Scientist: One asparagine stands out on this target. It sits on a helix, and two side chains of the starting nanobody hydrogen bond to it while a third rests against it. The target is BolA-like protein 3 from Neoptera, perhaps only one domain of it. These are the two chains we start from.

Target: MSFRKIQQFLSKLNKIEIIPRLYSATTEFTTIPAEVKMQSILKQKFPLAHSIQVVDVSGGCGAMYEISVTAPEFKGLSIVKQHMLINEVLKQEIKEMHGLRIHTEIPK
Starting nanobody: QVQLQESGGGLVQAGGSLRLSCAASGSTGPPDLMGWYRQAPGKQREFVAISEGGKEDYAGSVKGRFTISRDNAKNTVYLQMNSLEPEDTAVYYCNVLDKSTFYWGQGTQVTVSA

Computed backbone of the complex, before any changes:
Amino acid sequence: MSFRKIQQFLSKLNKIEIIPRLYSATTEFTTIPAEVKMQSILKQKFPLAHSIQVVDVSGGCGAMYEISVTAPEFKGLSIVKQHMLINEVLKQEIKEMHGLRIHTEIPK
Amino acid sequence: QVQLQESGGGLVQAGGSLRLSCAASGSTGPPDLMGWYRQAPGKQREFVAISEGGKEDYAGSVKGRFTISRDNAKNTVYLQMNSLEPEDTAVYYCNVLDKSTFYWGQGTQVTVSA
């Protein structure tokens, strides 16, 4: 898998400026739970997603999150590529996170 | 669970070289992906290099200067950094995909002085 292909795919998902307009309009992000923030970012990048779930599975410590996304945007991508996409989209939101457990599905 | 430990960072003069290592310990076989990201002070975390099944890719700013390699017997990924510039100063993070989970290391500091 080429990082170039990941970046090309992300650009196609959002042709409008990728710079976080969400962040400039929501200066209160520092008070929002991490799960809610990640869910919002995932919905922005995968606007056709049927479901997006983000759960802290480390007992509230923020060390491990389980992420489930069902989205048609995954069509034509291998499982590894789908998971890389999630990791790339969330790379800025992970501060003390040890890992992301990722489940991806393509809608029927 | 996979644990990641980066090493090899330090202080180096511009034009110098460093080799970073990231050992992935755990009960899994070779991870699907192993790679490197970096974050300079006050900046966003950015992609540096990735290795998947012997295929390698690099950020444009490091291509030709940095080389990623893997030792699957040790579950270890390396980043050889040559012709270092002050703009390469950052904390370098290992990032590994193993069995549907991406793991991040704690980071190793690289400082390049003029």

Colleague: That asparagine is the target's N87, counting straight along the chain as shown, and the nanobody is numbered the same way. Its partners are the binder's N95 and W104, which bond to it, and F102, which lies against it. Around it, the site takes in the target's two ends, a helix from I79 to I94, and a strand from G99 to I102. Keep in mind that no experiment stands behind any of this: the structures and the binding effects both come from computation.

Scientist: The first mutant is N95Q/T101V, both edits in CDR3. How does it compare with the starting design, our first template?

Colleague: Predicted binding is about the same, so the template stays. Q95 keeps the hydrogen bond to the target's N87, probably because glutamine carries the same amide as asparagine on a longer side chain. T101 touches the target's M64, L100 and R101, while V101 keeps only R101. Elsewhere, Y37 gains a bond to N87 as W104 loses its own.

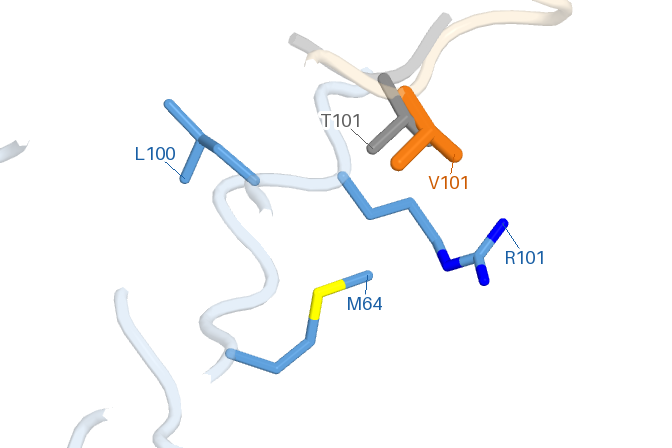
Close-up of T101V, with the old side chain in gray, the new one in orange, and the target's M64, L100 and R101 in blue. Only one of the repeated predictions is pictured each time, with dashes for its possible hydrogen bonds; the text goes by what most predictions agree on, which may be fewer bonds.

Scientist: What about I50V/N95Y, one edit in CDR2 and one in CDR3?

Colleague: Much weaker predicted binding, and the template is unchanged. The model finds no placement it trusts for this mutant, so only the old contacts can be read. I50 just grazes the target's M84, whereas N95 bonds to N87. A bulky tyrosine ring is a poor stand-in for a small amide, which may be part of the trouble, but the two edits aren't separated.

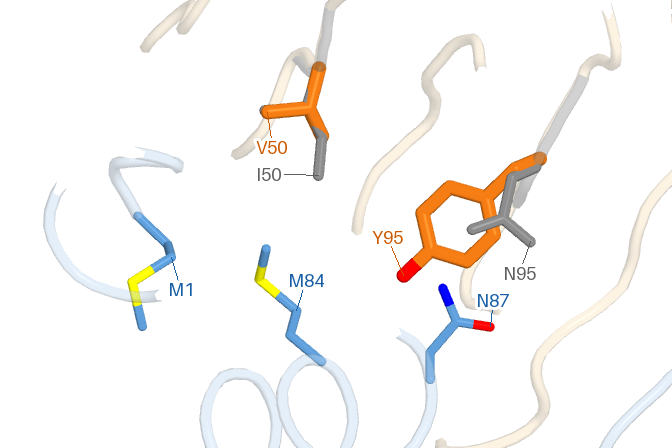
Close-up of N95Y and I50V laid onto the earlier design's pose, with the target's M1, M84 and N87.

Scientist: Next is L97A/Y103K, both in CDR3.

Colleague: Predicted binding is far weaker, and neither edit is kept. In the template, L97 lies against the target's V80 and Y103 against M64. Both are greasy contacts, and alanine offers less surface while lysine brings a charge. That plausibly costs the mutant its hold, though its own pose is too uncertain to show how.

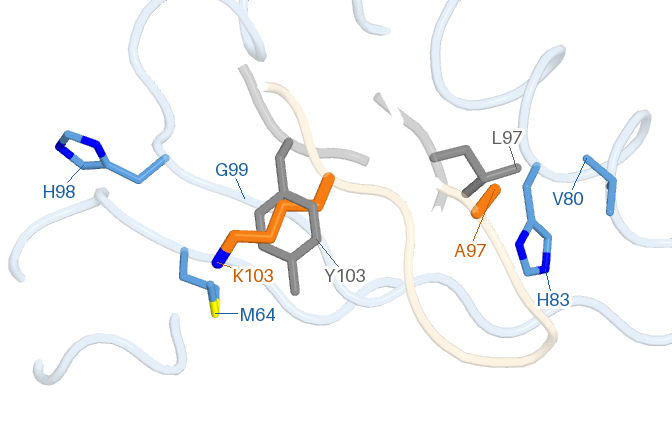
Close-up of Y103K and L97A, with the target's M64, V80, H83, H98 and G99.

Scientist: Then E52T/S100K/T101E, which touches CDR2 once and CDR3 twice?

Colleague: It falls well short of the template, with much weaker predicted binding. E52 hardly meets the target's V80. S100 pairs backbone to backbone with I102, and T101 sits against M64, L100 and R101. All three edits alter charge, and that may be more than the interface tolerates at once. An acid near the target's R101 might look attractive, yet E101 doesn't rescue this mutant, and no reliable pose shows why.

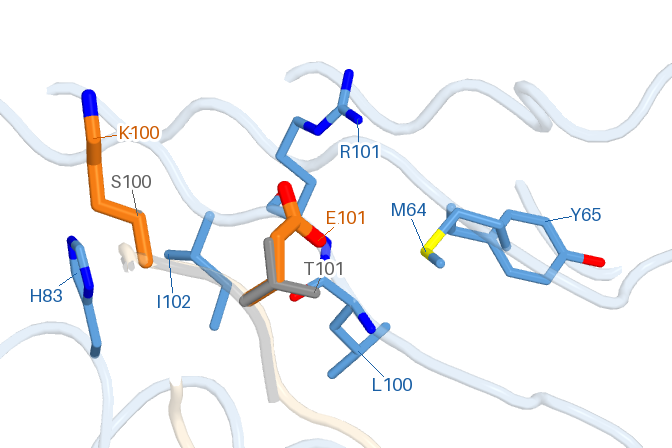
Close-up of S100K and T101E laid onto the earlier design's pose, with the target's M64, Y65, H83, L100, R101 and I102.

Scientist: Now one edit in each CDR: L33V/D57F/F102L.

Colleague: The mutant loses badly in predicted binding, so the template carries on. L33 rests against the target's V80 and M84. D57 uses its side chain to bond to the backbone of F3 and R4. F102 nestles among H83, M84, N87 and I102, and its backbone pairs with L100. Phenylalanine at 57 can't make the aspartate's hydrogen bonds, which is one likely cost. The model gives no dependable pose, so the blame can't be divided among the three.

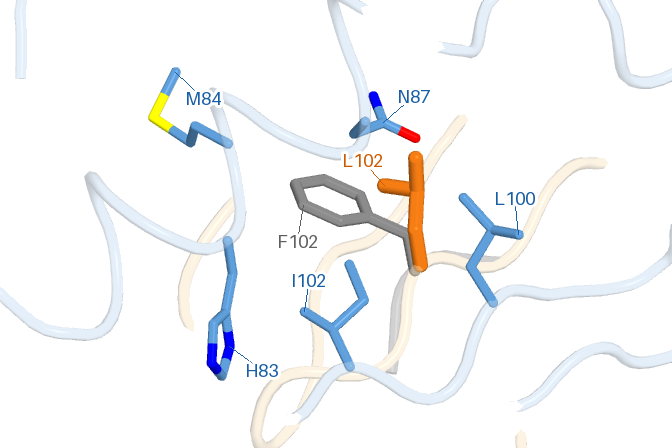
Close-up of F102L laid onto the earlier design's pose, with the target's H83, M84, N87, L100 and I102.

Scientist: Does D32E/F102Y do any differently? That pairs a CDR1 edit with one in CDR3.

Colleague: No, predicted binding is again much weaker, and both edits are dropped. D32 has no steady contact with the target, and glutamate keeps its charge. F102 is the one with the rich set of neighbours, so suspicion leans towards F102Y. Tyrosine keeps the ring but adds a polar hydroxyl, which may suit that pocket poorly. Without a trustworthy pose, that remains a guess.

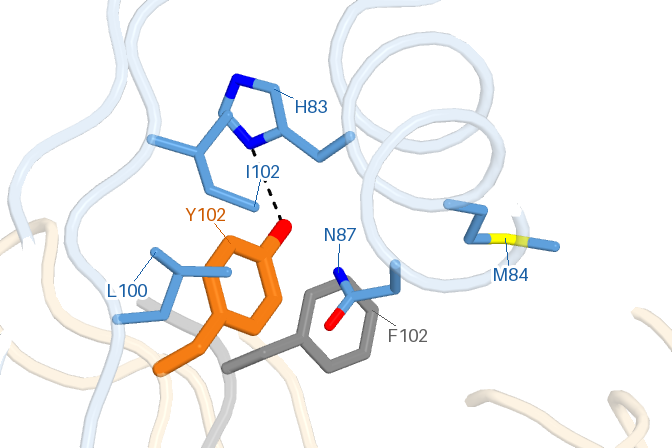
Close-up of F102Y, with the target's H83, M84, N87, L100 and I102.

Scientist: And L33D/E52R, in CDR1 and CDR2?

Colleague: Predicted binding is far weaker, so the template holds. L33 is a greasy side chain against the target's V80 and M84, and aspartate would put a negative charge there, a probable penalty. E52 only skims V80 in the template, so what its reversed charge does is harder to judge. The mutant has no settled pose to consult.

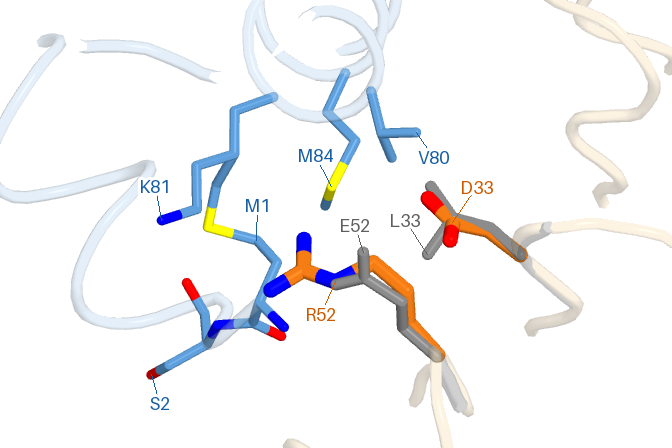
Close-up of E52R and L33D laid onto the earlier design's pose, with the target's M1, S2, V80, K81 and M84.

Scientist: Here is another set at familiar positions: L33G/E52Y/N95H.

Colleague: This one is also much weaker by prediction, and nothing is carried forward. Glycine has no side chain to cover the target's V80 and M84, which likely hurts. H95 replaces the amide that bonds to N87, and Y52 puts a large ring where the glutamate barely reached V80. The predicted pose is unreliable, so the three effects stay tangled.

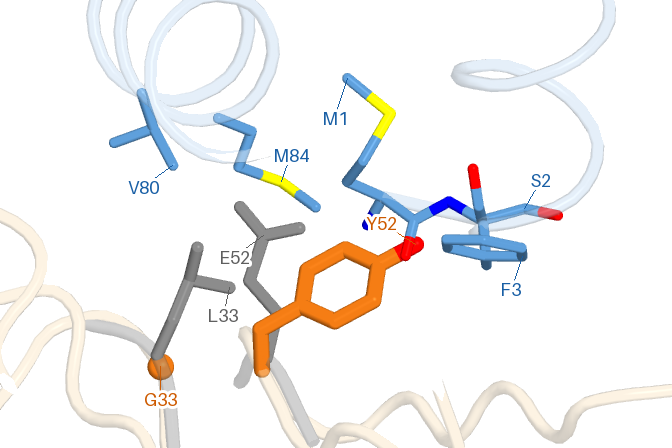
Close-up of E52Y and L33G laid onto the earlier design's pose, with the target's M1, S2, F3, V80 and M84.

Scientist: F102Y returns with a new partner in F102Y/Y103V. Both are in CDR3.

Colleague: Predicted binding is much weaker once more, and the template stays put. F102 has its cluster of H83, M84, N87 and I102 on the target, and Y103 leans on M64. Valine is greasy but lacks the tyrosine's ring, so some contact with M64 is probably lost. The model can't place this mutant with confidence, and either edit could be responsible.

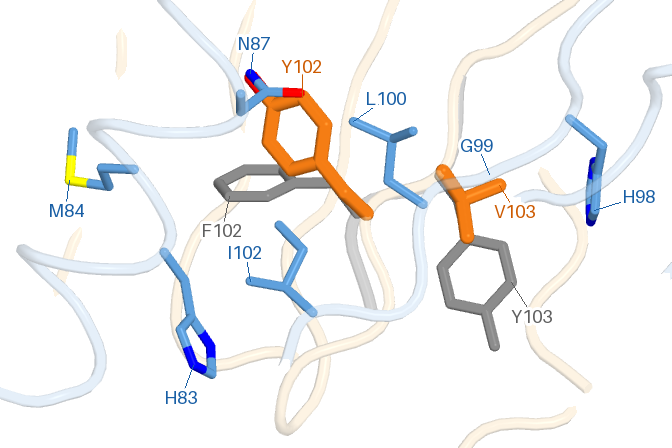
Close-up of F102Y and Y103V laid onto the earlier design's pose, with the target's H83, M84, N87, H98, G99, L100 and I102.

Scientist: What does N95Q/L97Y do? These are two more CDR3 edits.

Colleague: It has much stronger predicted binding, and it becomes the template with both edits. L97 touches only the target's V80. Y97 keeps that contact, reaches H83 as well, and hydrogen bonds to it. Tyrosine can offer a ring and a polar group together, which probably explains the gain. Q95 still bonds to N87, as N95 does. N95Q made no difference alongside T101V, so L97Y looks like the main source, although no mutant tests it alone.

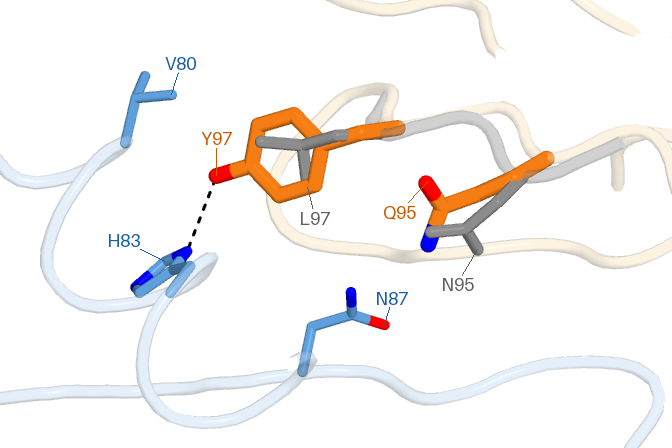
Close-up of L97Y and N95Q, with the target's V80, H83 and N87.

Scientist: On that template, how does D57W/F102Y fare, in CDR2 and CDR3?

Colleague: Predicted binding drops a long way, and the template survives. D57 bonds through its side chain to the backbone of the target's F3 and R4, and tryptophan gives up the negative charge for a large ring. F102 still has its full set of neighbours before the edit. This is the third poor result for F102Y, each with a different partner, which makes it a likely contributor. Again there is no pose worth reading in detail.

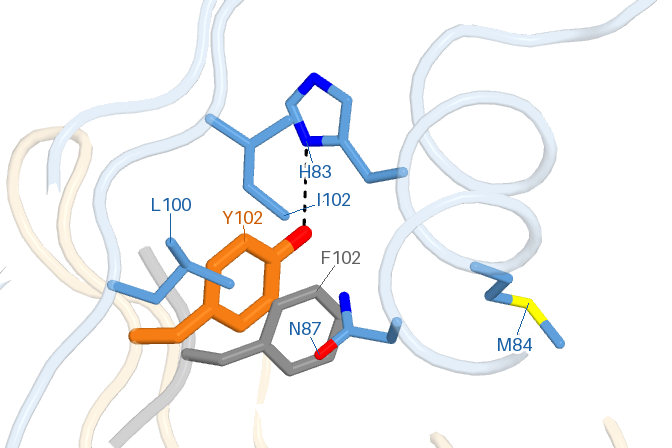
Close-up of F102Y, with the target's H83, M84, N87, L100 and I102.

Scientist: And D57N/S100P, a gentler swap in CDR2 plus a proline in CDR3?

Colleague: Predicted binding is weaker, though not drastically so, and the template remains. Here the model does give a readable pose. N57 has no steady contact with the target, so the bonds to the backbone of F3 and R4 are gone. P100 keeps the backbone pairing with I102 that S100 makes. The contacts therefore point to D57N as the problem, perhaps because asparagine lacks the aspartate's charge.

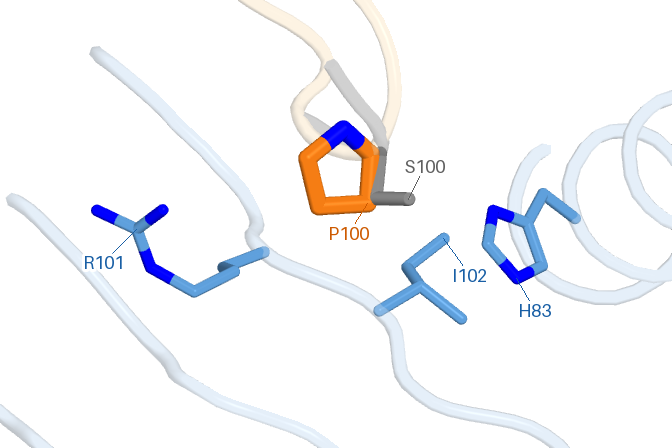
Close-up of S100P, with the target's H83, R101 and I102.

Scientist: Take D57T/F102H/Y103N, then.

Colleague: The mutant is much weaker by prediction, and all three edits are left behind. D57 again stands to lose its bonds to the backbone of F3 and R4. H102 is a more polar ring in place of phenylalanine among H83, M84, N87 and I102, and that may fit badly. Y103 only brushes the target's H98 and G99 in this template, so it has less to lose. With no firm pose, the shares are unknown.

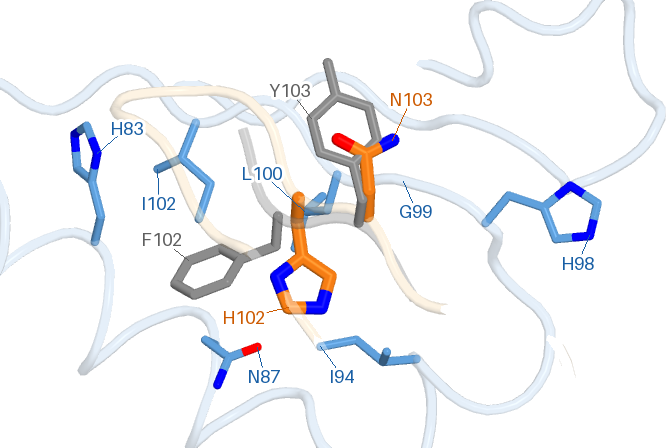
Close-up of F102H and Y103N laid onto the earlier design's pose, with the target's H83, N87, I94, H98, G99, L100 and I102.

Scientist: Now two conservative edits, D32E/I50L, in CDR1 and CDR2.

Colleague: Predicted binding is stronger, and the mutant takes over as the template. The contacts don't say much about why. E32 just reaches the target's V80, where D32 has no steady contact. I50 grazes F3 and M84, and L50 grazes only M84. R45 also gains a side-chain bond to the backbone of K95. Both edits keep the character of the original residue, so the interface is barely disturbed.

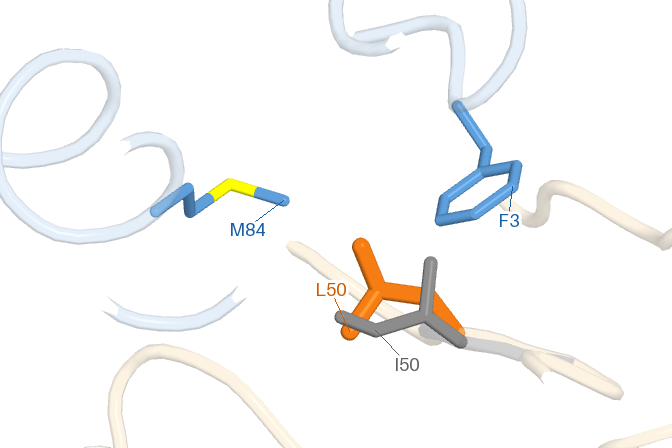
Close-up of I50L, with the target's F3 and M84.

Scientist: How does D57M/Q95S compare, in CDR2 and CDR3?

Colleague: Much weaker predicted binding, so the template is kept. D57 bonds to the backbone of the target's F3, and M57 holds nothing steadily. Q95 bonds to N87, and S95 doesn't, probably because serine is too short to reach. The damage spreads: Y37 loses its bond to E88, R45 its backbone bond to Q92, and Y103 its contact with H98.

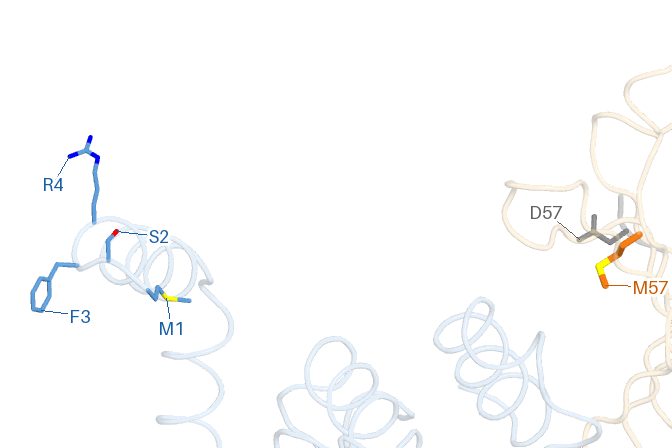
Close-up of D57M, with the target's M1, S2, F3 and R4.

Scientist: Y97K/T101L/F102W puts three edits in CDR3. What happens?

Colleague: Predicted binding is far weaker, and the template doesn't change. Y97 rests against the target's V80 and H83 and bonds to H83. Lysine has no ring and adds a positive charge, a likely loss. T101 touches R101, and F102 has its usual cluster, where tryptophan is larger than phenylalanine. The model offers no reliable pose, so none of the three can be singled out.

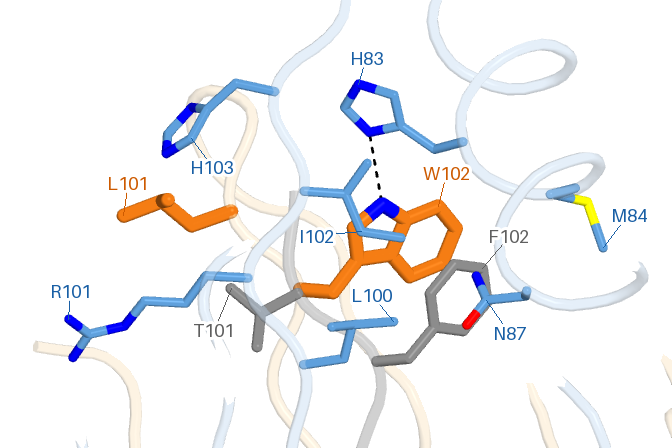
Close-up of F102W and T101L, with the target's H83, M84, N87, L100, R101, I102 and H103.

Scientist: S100P comes back in Y58E/K99R/S100P, with one edit in CDR2 and two in CDR3.

Colleague: Predicted binding is stronger, and all three edits join the template. K99 has no steady contact, while R99 lies against the target's I79. P100 keeps the backbone pairing with I102 and adds contact with R101. Residue 58 touches nothing steadily before or after. The added CDR3 contacts probably help, even though Y37 loses its bond to N87 and R45 its bond to the backbone of K95. The separate contributions aren't known.

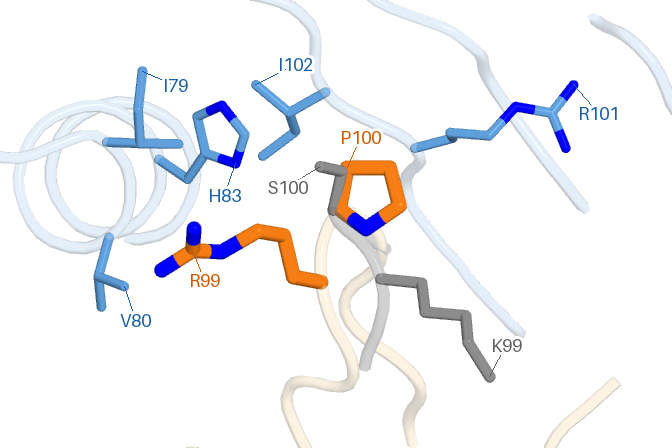
Close-up of S100P and K99R, with the target's I79, V80, H83, R101 and I102.

Scientist: And Y97S/T101D, both in CDR3?

Colleague: It is much weaker by prediction, and the template stands. Y97 gives the interface its contact with V80 and H83 and its bond to H83. Serine is polar but small and has no ring, so most of that surface is probably lost. D101 puts an acid near the target's R101, and as with E101, the opposite charge doesn't save the mutant. Its pose is too uncertain to say more.

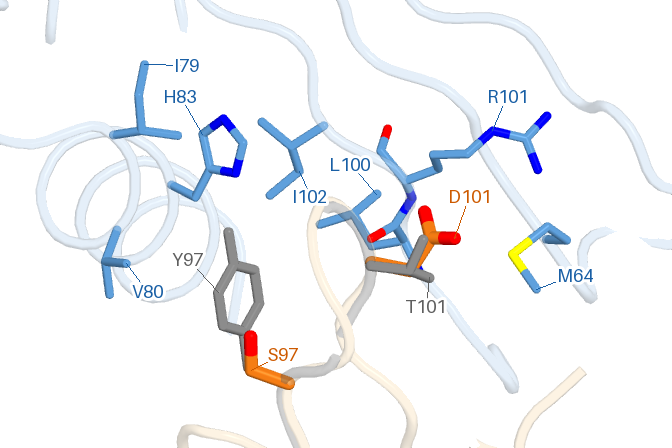
Close-up of T101D and Y97S laid onto the earlier design's pose, with the target's M64, I79, V80, H83, L100, R101 and I102.

Scientist: So which design finishes on top, and what does it carry?

Colleague: The best is the template as it now stands, with D32E/I50L/Y58E/N95Q/L97Y/K99R/S100P relative to the start. Its predicted binding is much stronger than the starting design's, and the model is confident in its interface.

Best design: QVQLQESGGGLVQAGGSLRLSCAASGSTGPPELMGWYRQAPGKQREFVALSEGGKEDEAGSVKGRFTISRDNAKNTVYLQMNSLEPEDTAVYYCQVYDRPTFYWGQGTQVTVSA

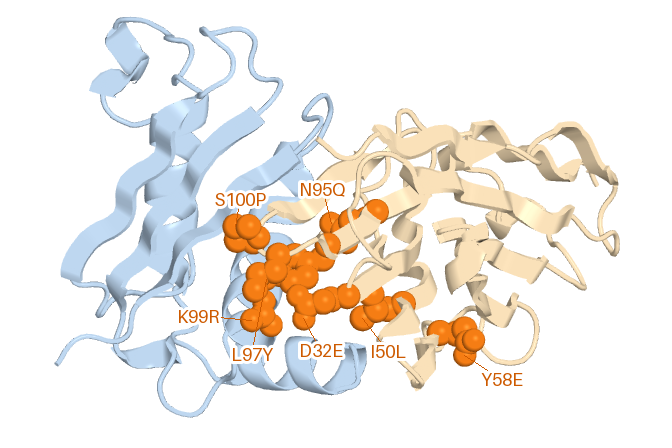
The whole final complex, with the target in pale blue, the binder in pale orange, and the side chains that differ from the start as orange spheres.

Scientist: What does this target want from a binder, then?

Colleague: The predictions favor a CDR3 that covers the target's helix and its G99 to I102 strand together. At 97 they favor tyrosine, which meets V80 and H83 and bonds to H83. Alanine, lysine and serine all appear in much weaker mutants. At 102 they favor phenylalanine: leucine, tyrosine, histidine and tryptophan all sit in losing mutants, though always beside other edits. At 95 the need is an amide that reaches N87. Asparagine and glutamine both do it, while tyrosine, histidine and serine come with large losses.

Scientist: And away from the centre of CDR3?

Colleague: Keep the aspartate at 57, which bonds to the backbone near the target's N-terminal end. Five replacements, polar and greasy alike, all come with weaker predicted binding. Keep a greasy leucine at 33 too, since valine, aspartate and glycine all appear in poor mutants. At 100, proline fits while keeping the backbone pairing with I102, and arginine at 99 can add contact with I79. At 101, threonine is the safe choice. Valine is tolerated, but the acids and leucine come only with large losses.

Scientist: What would you treat with caution?

Colleague: Avoid placing charge against the greasy patch of V80 and M84, and avoid trusting opposite charge alone near R101. Position 103 is less certain, because its poor mutants always carry other edits. One blemish also remains in the best design: the binder's K63 sits close to the target's R4, two positive charges together, and no mutant here tests a change there. All of this is what the predictions favor, and whether any of these designs really binds is still unknown.